The starting design is a nanobody modelled against the ribosome-associated translation inhibitor RaiA from Flavobacteriia, lying across the target's β-strands and an adjoining loop. All structures and binding outcomes described here are inferred by computation, and none has been observed experimentally. Residues are numbered sequentially along each chain, without an antibody numbering scheme.

Target sequence: MNVAVHSVHFKASNRLLAYVQSKVETVTKVSDRVNKATVFLRLDNNHMHENKIAEVCIYLPGREVVVKKEAKTFEKSVALAMEALHRIIKRNKGKYLSFKKR

Starting nanobody sequence: QVKLEESGGGLVQAGRSLRLSCAASEHLFSFRAMGWFRQAPGKERESVAVIFWSGGSTSYADSVKGRFTISRDNAKKTLYLQMNSLKPEDTAVYYCAAFSRGSSGWTSWGQGTQVTVSS

The two are predicted to dock like this:
């Protein structure tokens, strides 16, 4: 699986980049059809609140799924994004199975 | 292929304003993000301003915050950079770039427009 991580207007540490790579690759545990992902890491212009934004886009055959989460740390915002992505993927998989003939 | 064409560069006095435009060959909704980058002589190209299609949020380099504004006009397929309070340090070739859906990077680039700020 190919994961591209882009930090926007800040320099992400190697530790953060490794964490993000590892966390996004967990999507392969719930789908074997994801072949690539793109992540934007950025700061909210309003620094007084939860201001670390992770936008994770995963690519499936013929479609994409995008989740954006913010938190006080990039590790947390990525974790929240992956939780939401896993739920979306599992829900769509169940929807497909319940349609049977589709 | 996506084509991007910049315009609006030129020579201006410090403290004055310029507006750059970037015309795209396809609808801007085809992109995850668009941005303005710049390269001064002898320096690496740097990101200046980015606009994301997820909610239209924006991000700016610290050196331009409060002075530059990125915006778009979807009907005209055009990206803008409003540059206020220009400084000699803003002198560079400015590039429009697009991050296409399905790509893993900034794969579309304009040819650049020169901005020169005199003191």
């Amino acid at each position: 699986m190919n994961v591209a991580v882009h930090s926007v207007h800040f320099k992400a540490s190697n530790r953060l980049l490794a964490y993000v790579q590892s966390k996004v690759e967990t999507v392969t545990k719930v789908s074997d059809r994801v072949n690539k992902a793109t992540v934007f890491l950025r700061l909210d212009n309003n620094h007084m609140h939860e201001n670390k934004i992770a936008e994770v886009c995963i690519y499936l055959p013929g479609r994409e799924v995008v989740v954006k989460k913010e938190a006080k740390t990039f590790e947390k915002s990525v974790a929240l994004a992956m939780e939401a992505l896993h739920r979306i993927i599992k829900r769509n998989k169940g929807k497909y199975l319940s349609f049977k003939k589709r | 292929q996506v084509k991007l064409e910049e315009s609006g560069g030129g020579l201006v006095q410090a403290g004055r304003s310029l507006r750059l435009s970037c015309a795209a060959s396809e609808h801007l909704f085809s992109f995850r993000a668009m941005g303005w980058f710049r390269q001064a002589p002898g320096k690496e190209r740097e990101s200046v301003a980015v606009i994301f299609w997820s909610g239209g949020s924006t991000s700016y380099a610290d050196s331009v915050k409060g002075r530059f504004t990125i915006s778009r006009d979807n009907a005209k397929k055009t990206l803008y950079l409003q540059m206020n309070s220009l400084k000699p340090e803003d002198t560079a070739v400015y590039y429009c770039a697009a991050f296409s859906r399905g790509s893993s990077g900034w794969t579309s680039w304009g040819q650049g427009t020169q901005v020169t700020v005199s003191s």

In CDR1, binder Arg32 rests on target Phe40 and Cys57 and forms a salt bridge with Glu64. In CDR2, binder Val50 and Phe52 cover target Val8, His9, Phe40 and Arg42, while binder Ser57 hydrogen-bonds to that arginine. Binder Ser47, Ser59 and Tyr60 hydrogen-bond to the target's loop residue His9. In CDR3, binder Phe99 lies on target His6, Thr38 and Phe40, and binder Arg101 pairs with target Glu64. Binder residues 102 to 104 add backbone hydrogen bonds to target His6, Lys36, Thr38 and Tyr59. All mutations are in the binder, and each mutant is made from, and compared with, the best design so far.

The first mutant is F29S+W53S+F99Y+T107D. Of the residues replaced, only Phe99 has steady contacts, with target His6, Thr38 and Phe40. Predicted binding is improved, and all four mutations are carried forward. Binder Tyr99 packs against target His6 and Phe40 and adds a hydrogen bond to His6, while the other new residues make no lasting contact. A ring bearing a hydroxyl plausibly suits this partly aromatic, partly polar patch, although its contribution cannot be separated from the rest.

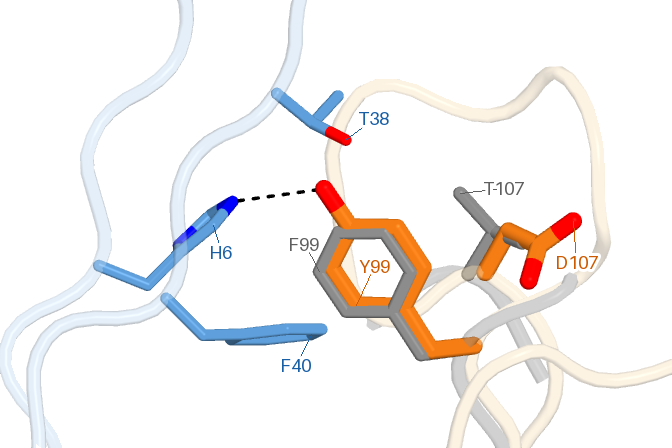
F99Y and T107D near target His6, Thr38 and Phe40, with old side chains in gray, new ones in orange and target residues in blue. Here and below, any dashes link polar atoms that lie close in one sampled model; some don't hold up in repeat predictions, and the text doesn't count them.

A33V+S104I alters CDR1 Ala33, which only grazes target Phe40, and CDR3 Ser104, whose backbone hydrogen-bonds to target His6. The pair improves predicted binding and joins the best design so far. Binder Val33 now packs on target Phe40, and Ile104 trades the hydrogen bond for packing against target Ala4 and Lys36. Binder Val50 and Phe52 lose contact with target Val8. The branched side chains probably cover nonpolar surface that the smaller ones could not reach, including the hydrocarbon stem of the lysine.

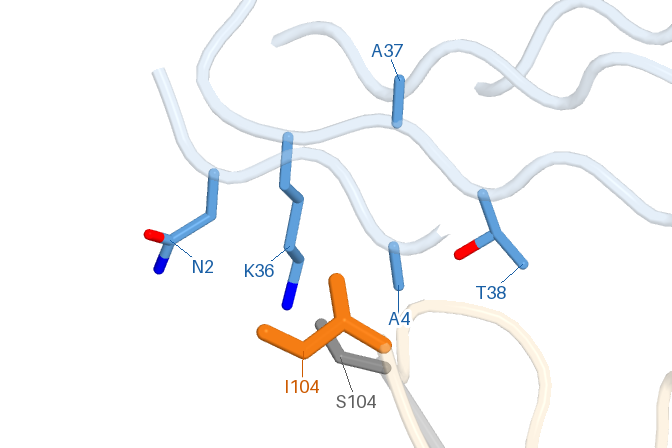
S104I beside target Asn2, Ala4, Lys36, Ala37 and Thr38.

In Y99I+G105K, the mutations replace Tyr99, which hydrogen-bonds to target His6 and lies over His6, Thr38 and Phe40, and Gly105, which has no steady partner. Predicted binding is reduced, so neither is kept. Binder Ile99 reaches only target Phe40, and Lys105 merely brushes target His6. Binder Gly102 and Ser103 lose backbone bonds to target Tyr59 and Thr38, respectively, although binder Arg32 and Ile104 pick up contacts. Isoleucine may be too compact to span the patch, and it has no hydroxyl to offer the histidine.

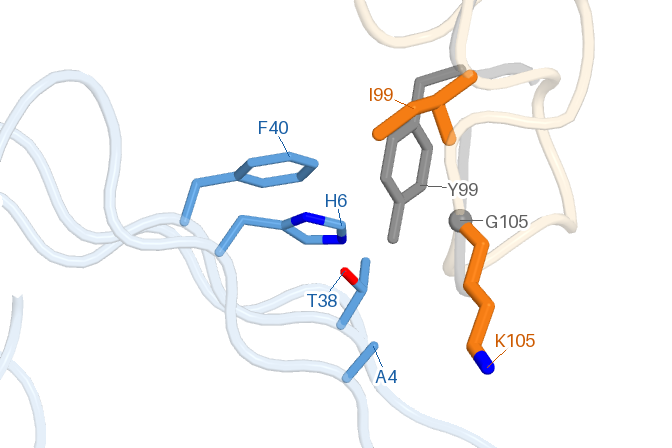
Y99I and G105K with target Ala4, His6, Thr38 and Phe40.

F52Y+Y99D+G102E+S103I changes Phe52, which rests on target Phe40 and Arg42, together with Tyr99 over target His6, Thr38 and Phe40. It also changes Gly102, backbone-bonded to target Lys36 and Tyr59, and Ser103, backbone-bonded to target Thr38. Here predicted binding is greatly reduced, and the mutant is discarded. No reliable pose emerges, so new contacts cannot be assigned. Placing a charge where a ring packed, and bulk in a closely fitting stretch of loop, are both possible causes.

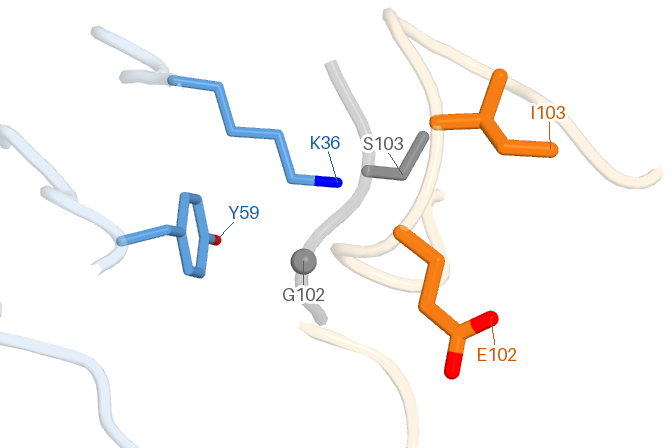
G102E and S103I laid onto the earlier design's pose, near target Lys36 and Tyr59.

S53I+Y99I pairs a mutation at CDR2 Ser53, which has no regular contact, with another replacement of the tyrosine on target His6, Thr38 and Phe40. The result is a large reduction in predicted binding, and the best design so far stands. The complex cannot be modelled with confidence. Y99I is common to this mutant and Y99I+G105K, which casts suspicion on the loss of the ring, though it is not tested alone.

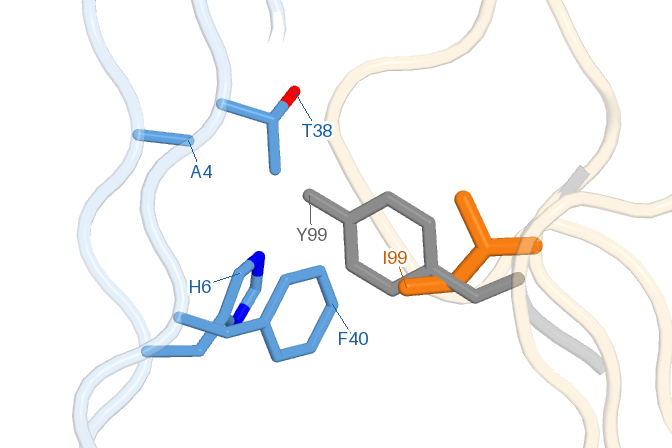
Y99I with target Ala4, His6, Thr38 and Phe40.

V33A+I104G shortens Val33, which contacts target Phe40, and Ile104, which contacts target Ala4 and Lys36. Predicted binding is sharply reduced, and both original residues stay. Binder Ala33 has no steady contact, and Gly104 makes only a backbone bond to target His6. Binder Arg32 shifts from target Glu64 to Glu55 and Thr38, and binder Val50 regains target Val8. Binder Gly102 and Ser103 lose their bonds to target Tyr59 and Thr38. Together with A33V+S104I, this suggests that nonpolar bulk at one or both positions is worth more than the backbone bond to the histidine.

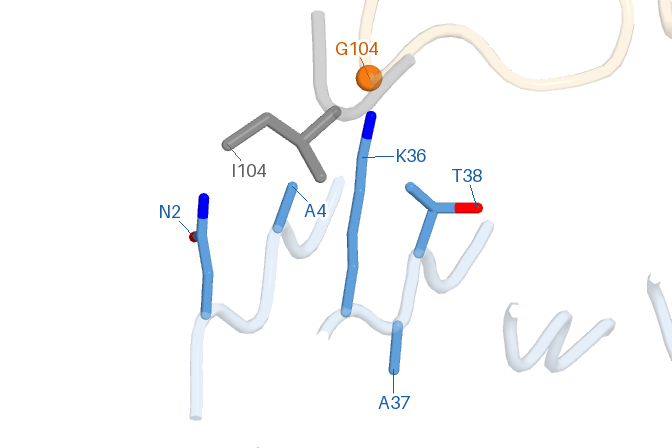
I104G beside target Asn2, Ala4, Lys36, Ala37 and Thr38.

S53I+D107N changes Ser53 in CDR2 and Asp107 in CDR3, neither of which steadily touches the target. Predicted binding is improved, making this the best design so far. The new residues also stay clear of the target. Elsewhere, binder Arg32 gains a hydrogen bond to target Tyr59, and binder Ser103 loses its backbone bond to target Thr38. The contacts do not readily explain the gain, which may reflect loop shape or the removal of a negative charge. Since Ile53 is accepted here, Y99I becomes the likelier cause of the loss in S53I+Y99I.

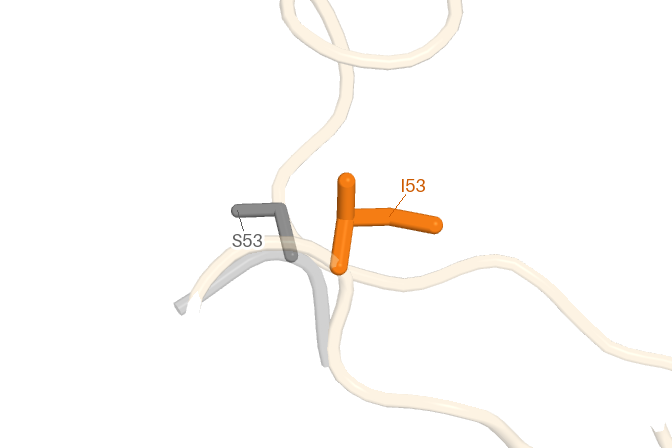
S53I, with no target residue close enough to be drawn.

R32F+R101H replaces both arginines that form salt bridges with target Glu64. Binder Arg32 also packs on target Phe40 and Cys57 and hydrogen-bonds to target Tyr59. Predicted binding is much reduced, and the arginines are retained. The mutant has no dependable pose. Phenylalanine is uncharged and histidine is short and mostly neutral, so the target glutamate is probably left without a partner.

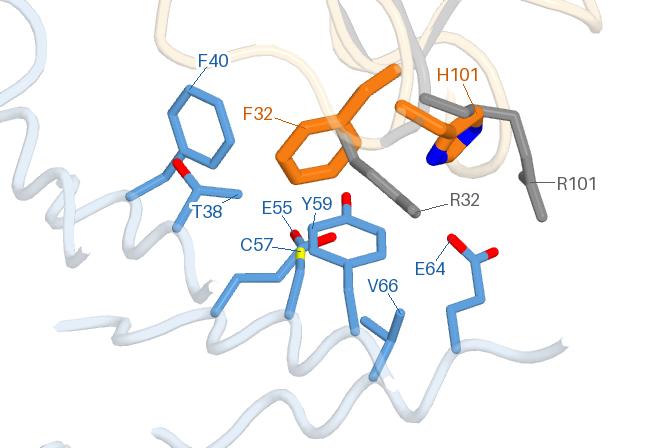
R32F and R101H laid onto the earlier design's pose, among target residues including Phe40, Cys57, Tyr59 and Glu64.

S59R+Y99E alters binder Ser59, which hydrogen-bonds to target His9, and Tyr99, which now hydrogen-bonds to both His6 and Thr38 of the target while packing on His6 and Phe40. This mutant is set aside with greatly reduced predicted binding. Its placement on the target is uncertain. Arginine may be too long for the space by target His9, and glutamate would be a poor cover for target Phe40.

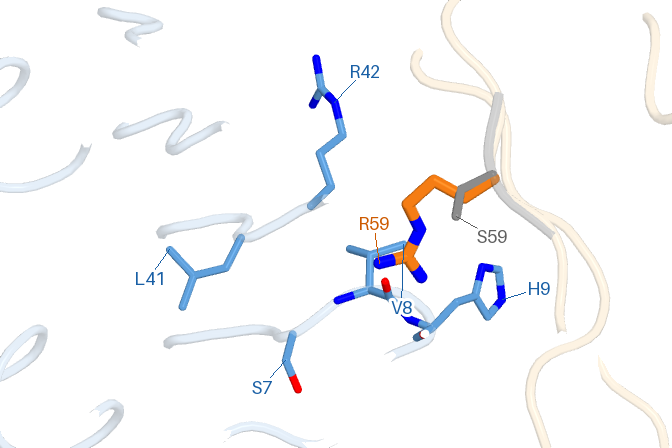
S59R laid onto the earlier design's pose, near target Val8, His9 and Arg42.

V33A+Y99K+R101A+S103D changes Val33 and Tyr99, both on target Phe40, along with Arg101, paired with target Glu64, and Ser103, in light contact with target Thr38 and Tyr59. Predicted binding is strongly reduced, and nothing is carried forward. No convincing complex is obtained. Packing and a salt bridge are presumably lost together, so no single mutation can be blamed.

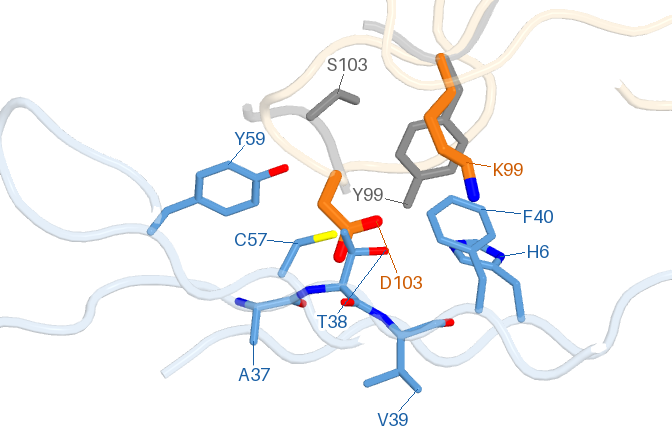
Y99K and S103D laid onto the earlier design's pose, near target His6, Thr38, Phe40 and Tyr59.

V33P+S103R again alters the valine on target Phe40 and the serine that skims target Thr38 and Tyr59. There is a large reduction in predicted binding, and the pair is dropped. Binder Pro33 still packs on target Phe40, while Arg103 only grazes target Lys36, Thr38 and Tyr59. Binder Val50 regains target Val8, but binder Tyr99 and Gly102 lose hydrogen bonds to target Thr38 and Tyr59, respectively. Proline may distort CDR1, or the arginine may sit unfavorably close to the like-charged target Lys36.

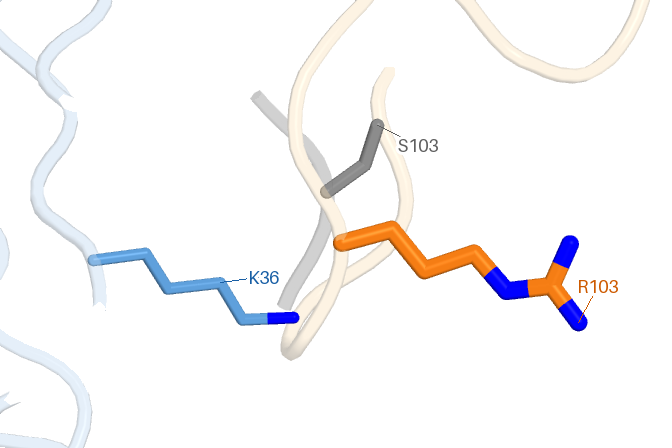
S103R beside target Lys36.

F52A+Y99F alters Phe52, on target Phe40 and Arg42, and Tyr99, whose hydrogen-bond partners are target His6 and Thr38. Predicted binding is greatly reduced, leaving the best design so far in place. The model finds no trustworthy pose. Because the starting design docks with Phe99, removal of the ring at position 52 is the more suspect change, though the missing hydroxyl may contribute.

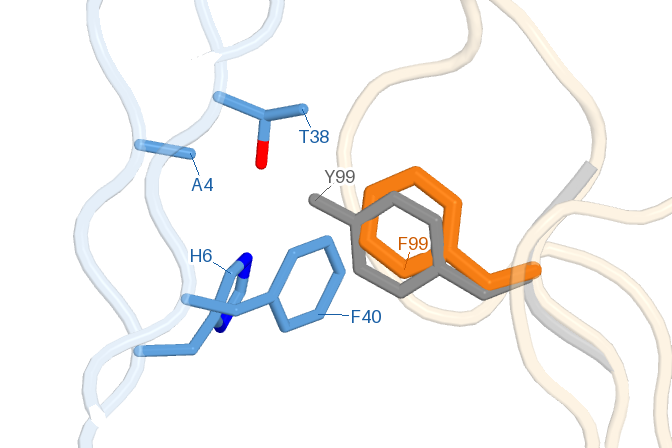
Y99F laid onto the earlier design's pose, with target Ala4, His6, Thr38 and Phe40.

V33F+V50I+S59T+G102A enlarges Val33 on target Phe40, Val50 and Ser59 at target His9, and Gly102, whose backbone binds target Lys36 and Tyr59. Predicted binding is markedly reduced, and the mutant is not pursued. Its binding mode is unresolved. Three of the mutations add just one carbon each, but with the new ring at position 33 they may overfill a snug interface.

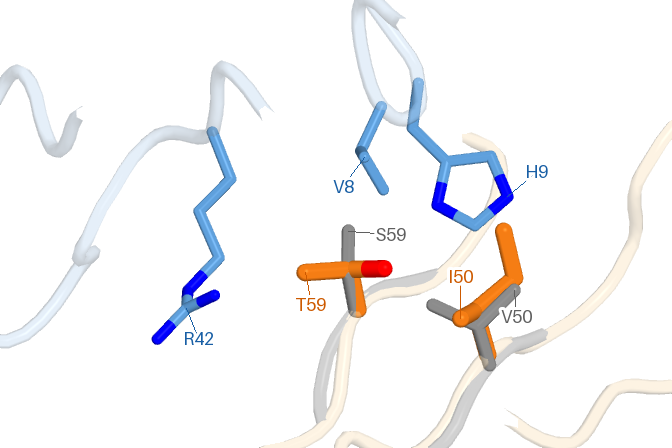
S59T and V50I laid onto the earlier design's pose, near target Val8, His9 and Arg42.

F52W+Y99K replaces the two aromatic binder residues that share target Phe40, with Phe52 also reaching target Arg42 and Tyr99 reaching target His6 and Thr38. The mutations greatly reduce predicted binding and are not adopted. Again no pose is credible. Tryptophan may be too large for its site, and a flexible, charged lysine is unlikely to reproduce the flat packing of tyrosine.

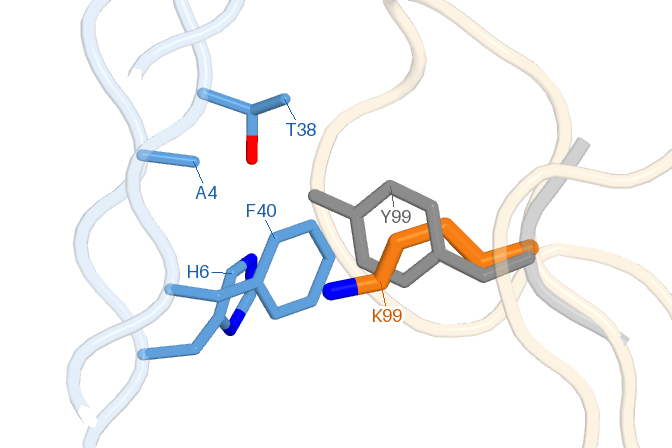
Y99K laid onto the earlier design's pose, with target Ala4, His6, Thr38 and Phe40.

R32V+V33A+R101W+I104G changes both arginines at target Glu64, Val33 on target Phe40, and Ile104, which in the best design so far lies on target Asn2, Ala4 and Lys36. Predicted binding is severely reduced, so the mutant is rejected. Contacts cannot be assigned with any confidence. The result fits the earlier losses on removing either the arginine pair or the branched pair.

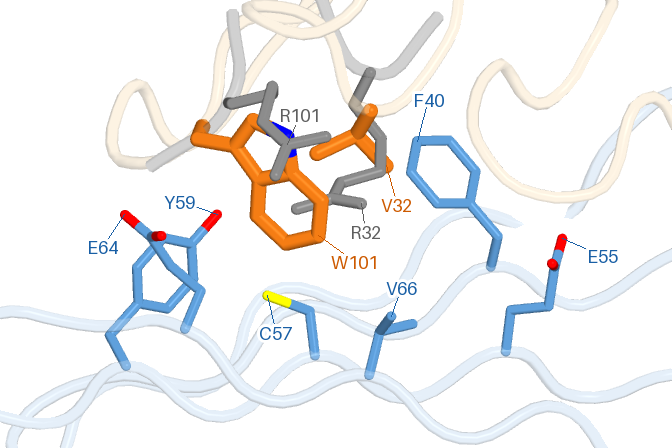
R32V and R101W among target residues including Phe40, Cys57, Tyr59 and Glu64.

F52I+S57A+Y99H+S103G replaces Phe52 on target Phe40 and Arg42, and Tyr99 on target His6, Thr38 and Phe40. It also trims binder Ser57, now only near target Arg42, and Ser103, near target Thr38 and Tyr59. Predicted binding is again greatly reduced, and the mutations are discarded. No well-defined pose results. The serines contribute little contact, so reduced cover of target Phe40 by isoleucine and the smaller histidine ring is a plausible cause.

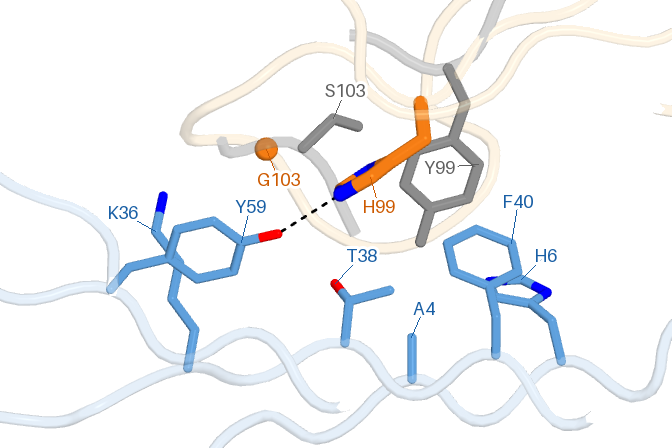
Y99H and S103G with target Ala4, His6, Lys36, Thr38, Phe40 and Tyr59.

The best design overall is the one reached with S53I+D107N, which differs from the start by F29S+A33V+W53I+F99Y+S104I+T107N. Its predicted binding is greatly improved over the starting design, and its interface is modelled with confidence.

Final nanobody sequence: QVKLEESGGGLVQAGRSLRLSCAASEHLSSFRVMGWFRQAPGKERESVAVIFISGGSTSYADSVKGRFTISRDNAKKTLYLQMNSLKPEDTAVYYCAAYSRGSIGWNSWGQGTQVTVSS

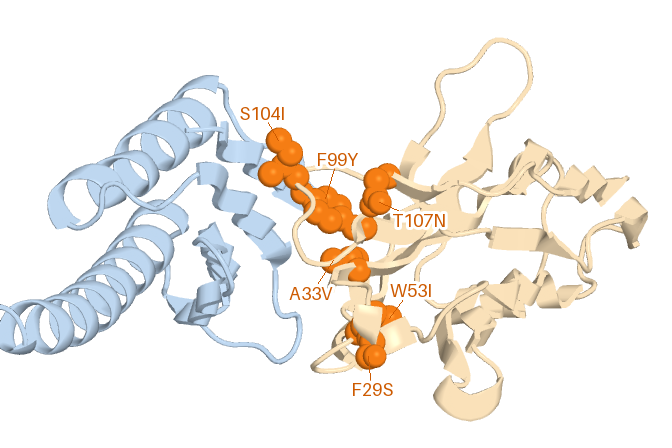
The whole final complex, with the target in pale blue, the binder in pale orange and the side chains that differ from the start as orange spheres.

The predictions favor a binder that surrounds target Phe40 with a phenylalanine at position 52, a small branched residue such as valine at 33, and a tyrosine at 99, which can also hydrogen-bond to target His6 and Thr38. They favor arginines at binder positions 32 and 101 facing target Glu64, and isoleucine at 104 over target Asn2, Ala4 and Lys36. Binder Ser47, Val50, Ser59 and the Tyr60 backbone hold target His9, while binder Gly102 bonds through its backbone to target Lys36 and Tyr59. Binder positions 29, 53 and 107 lie outside the steady interface and accept change.

The predictions disfavor charged or aliphatic replacements for binder Tyr99, removal of both arginines, shrinking positions 33 and 104 together, and added bulk or charge at binder positions 59, 102 and 103. Since every mutant combines several mutations, these preferences are firmer for groups of residues than for any one alone.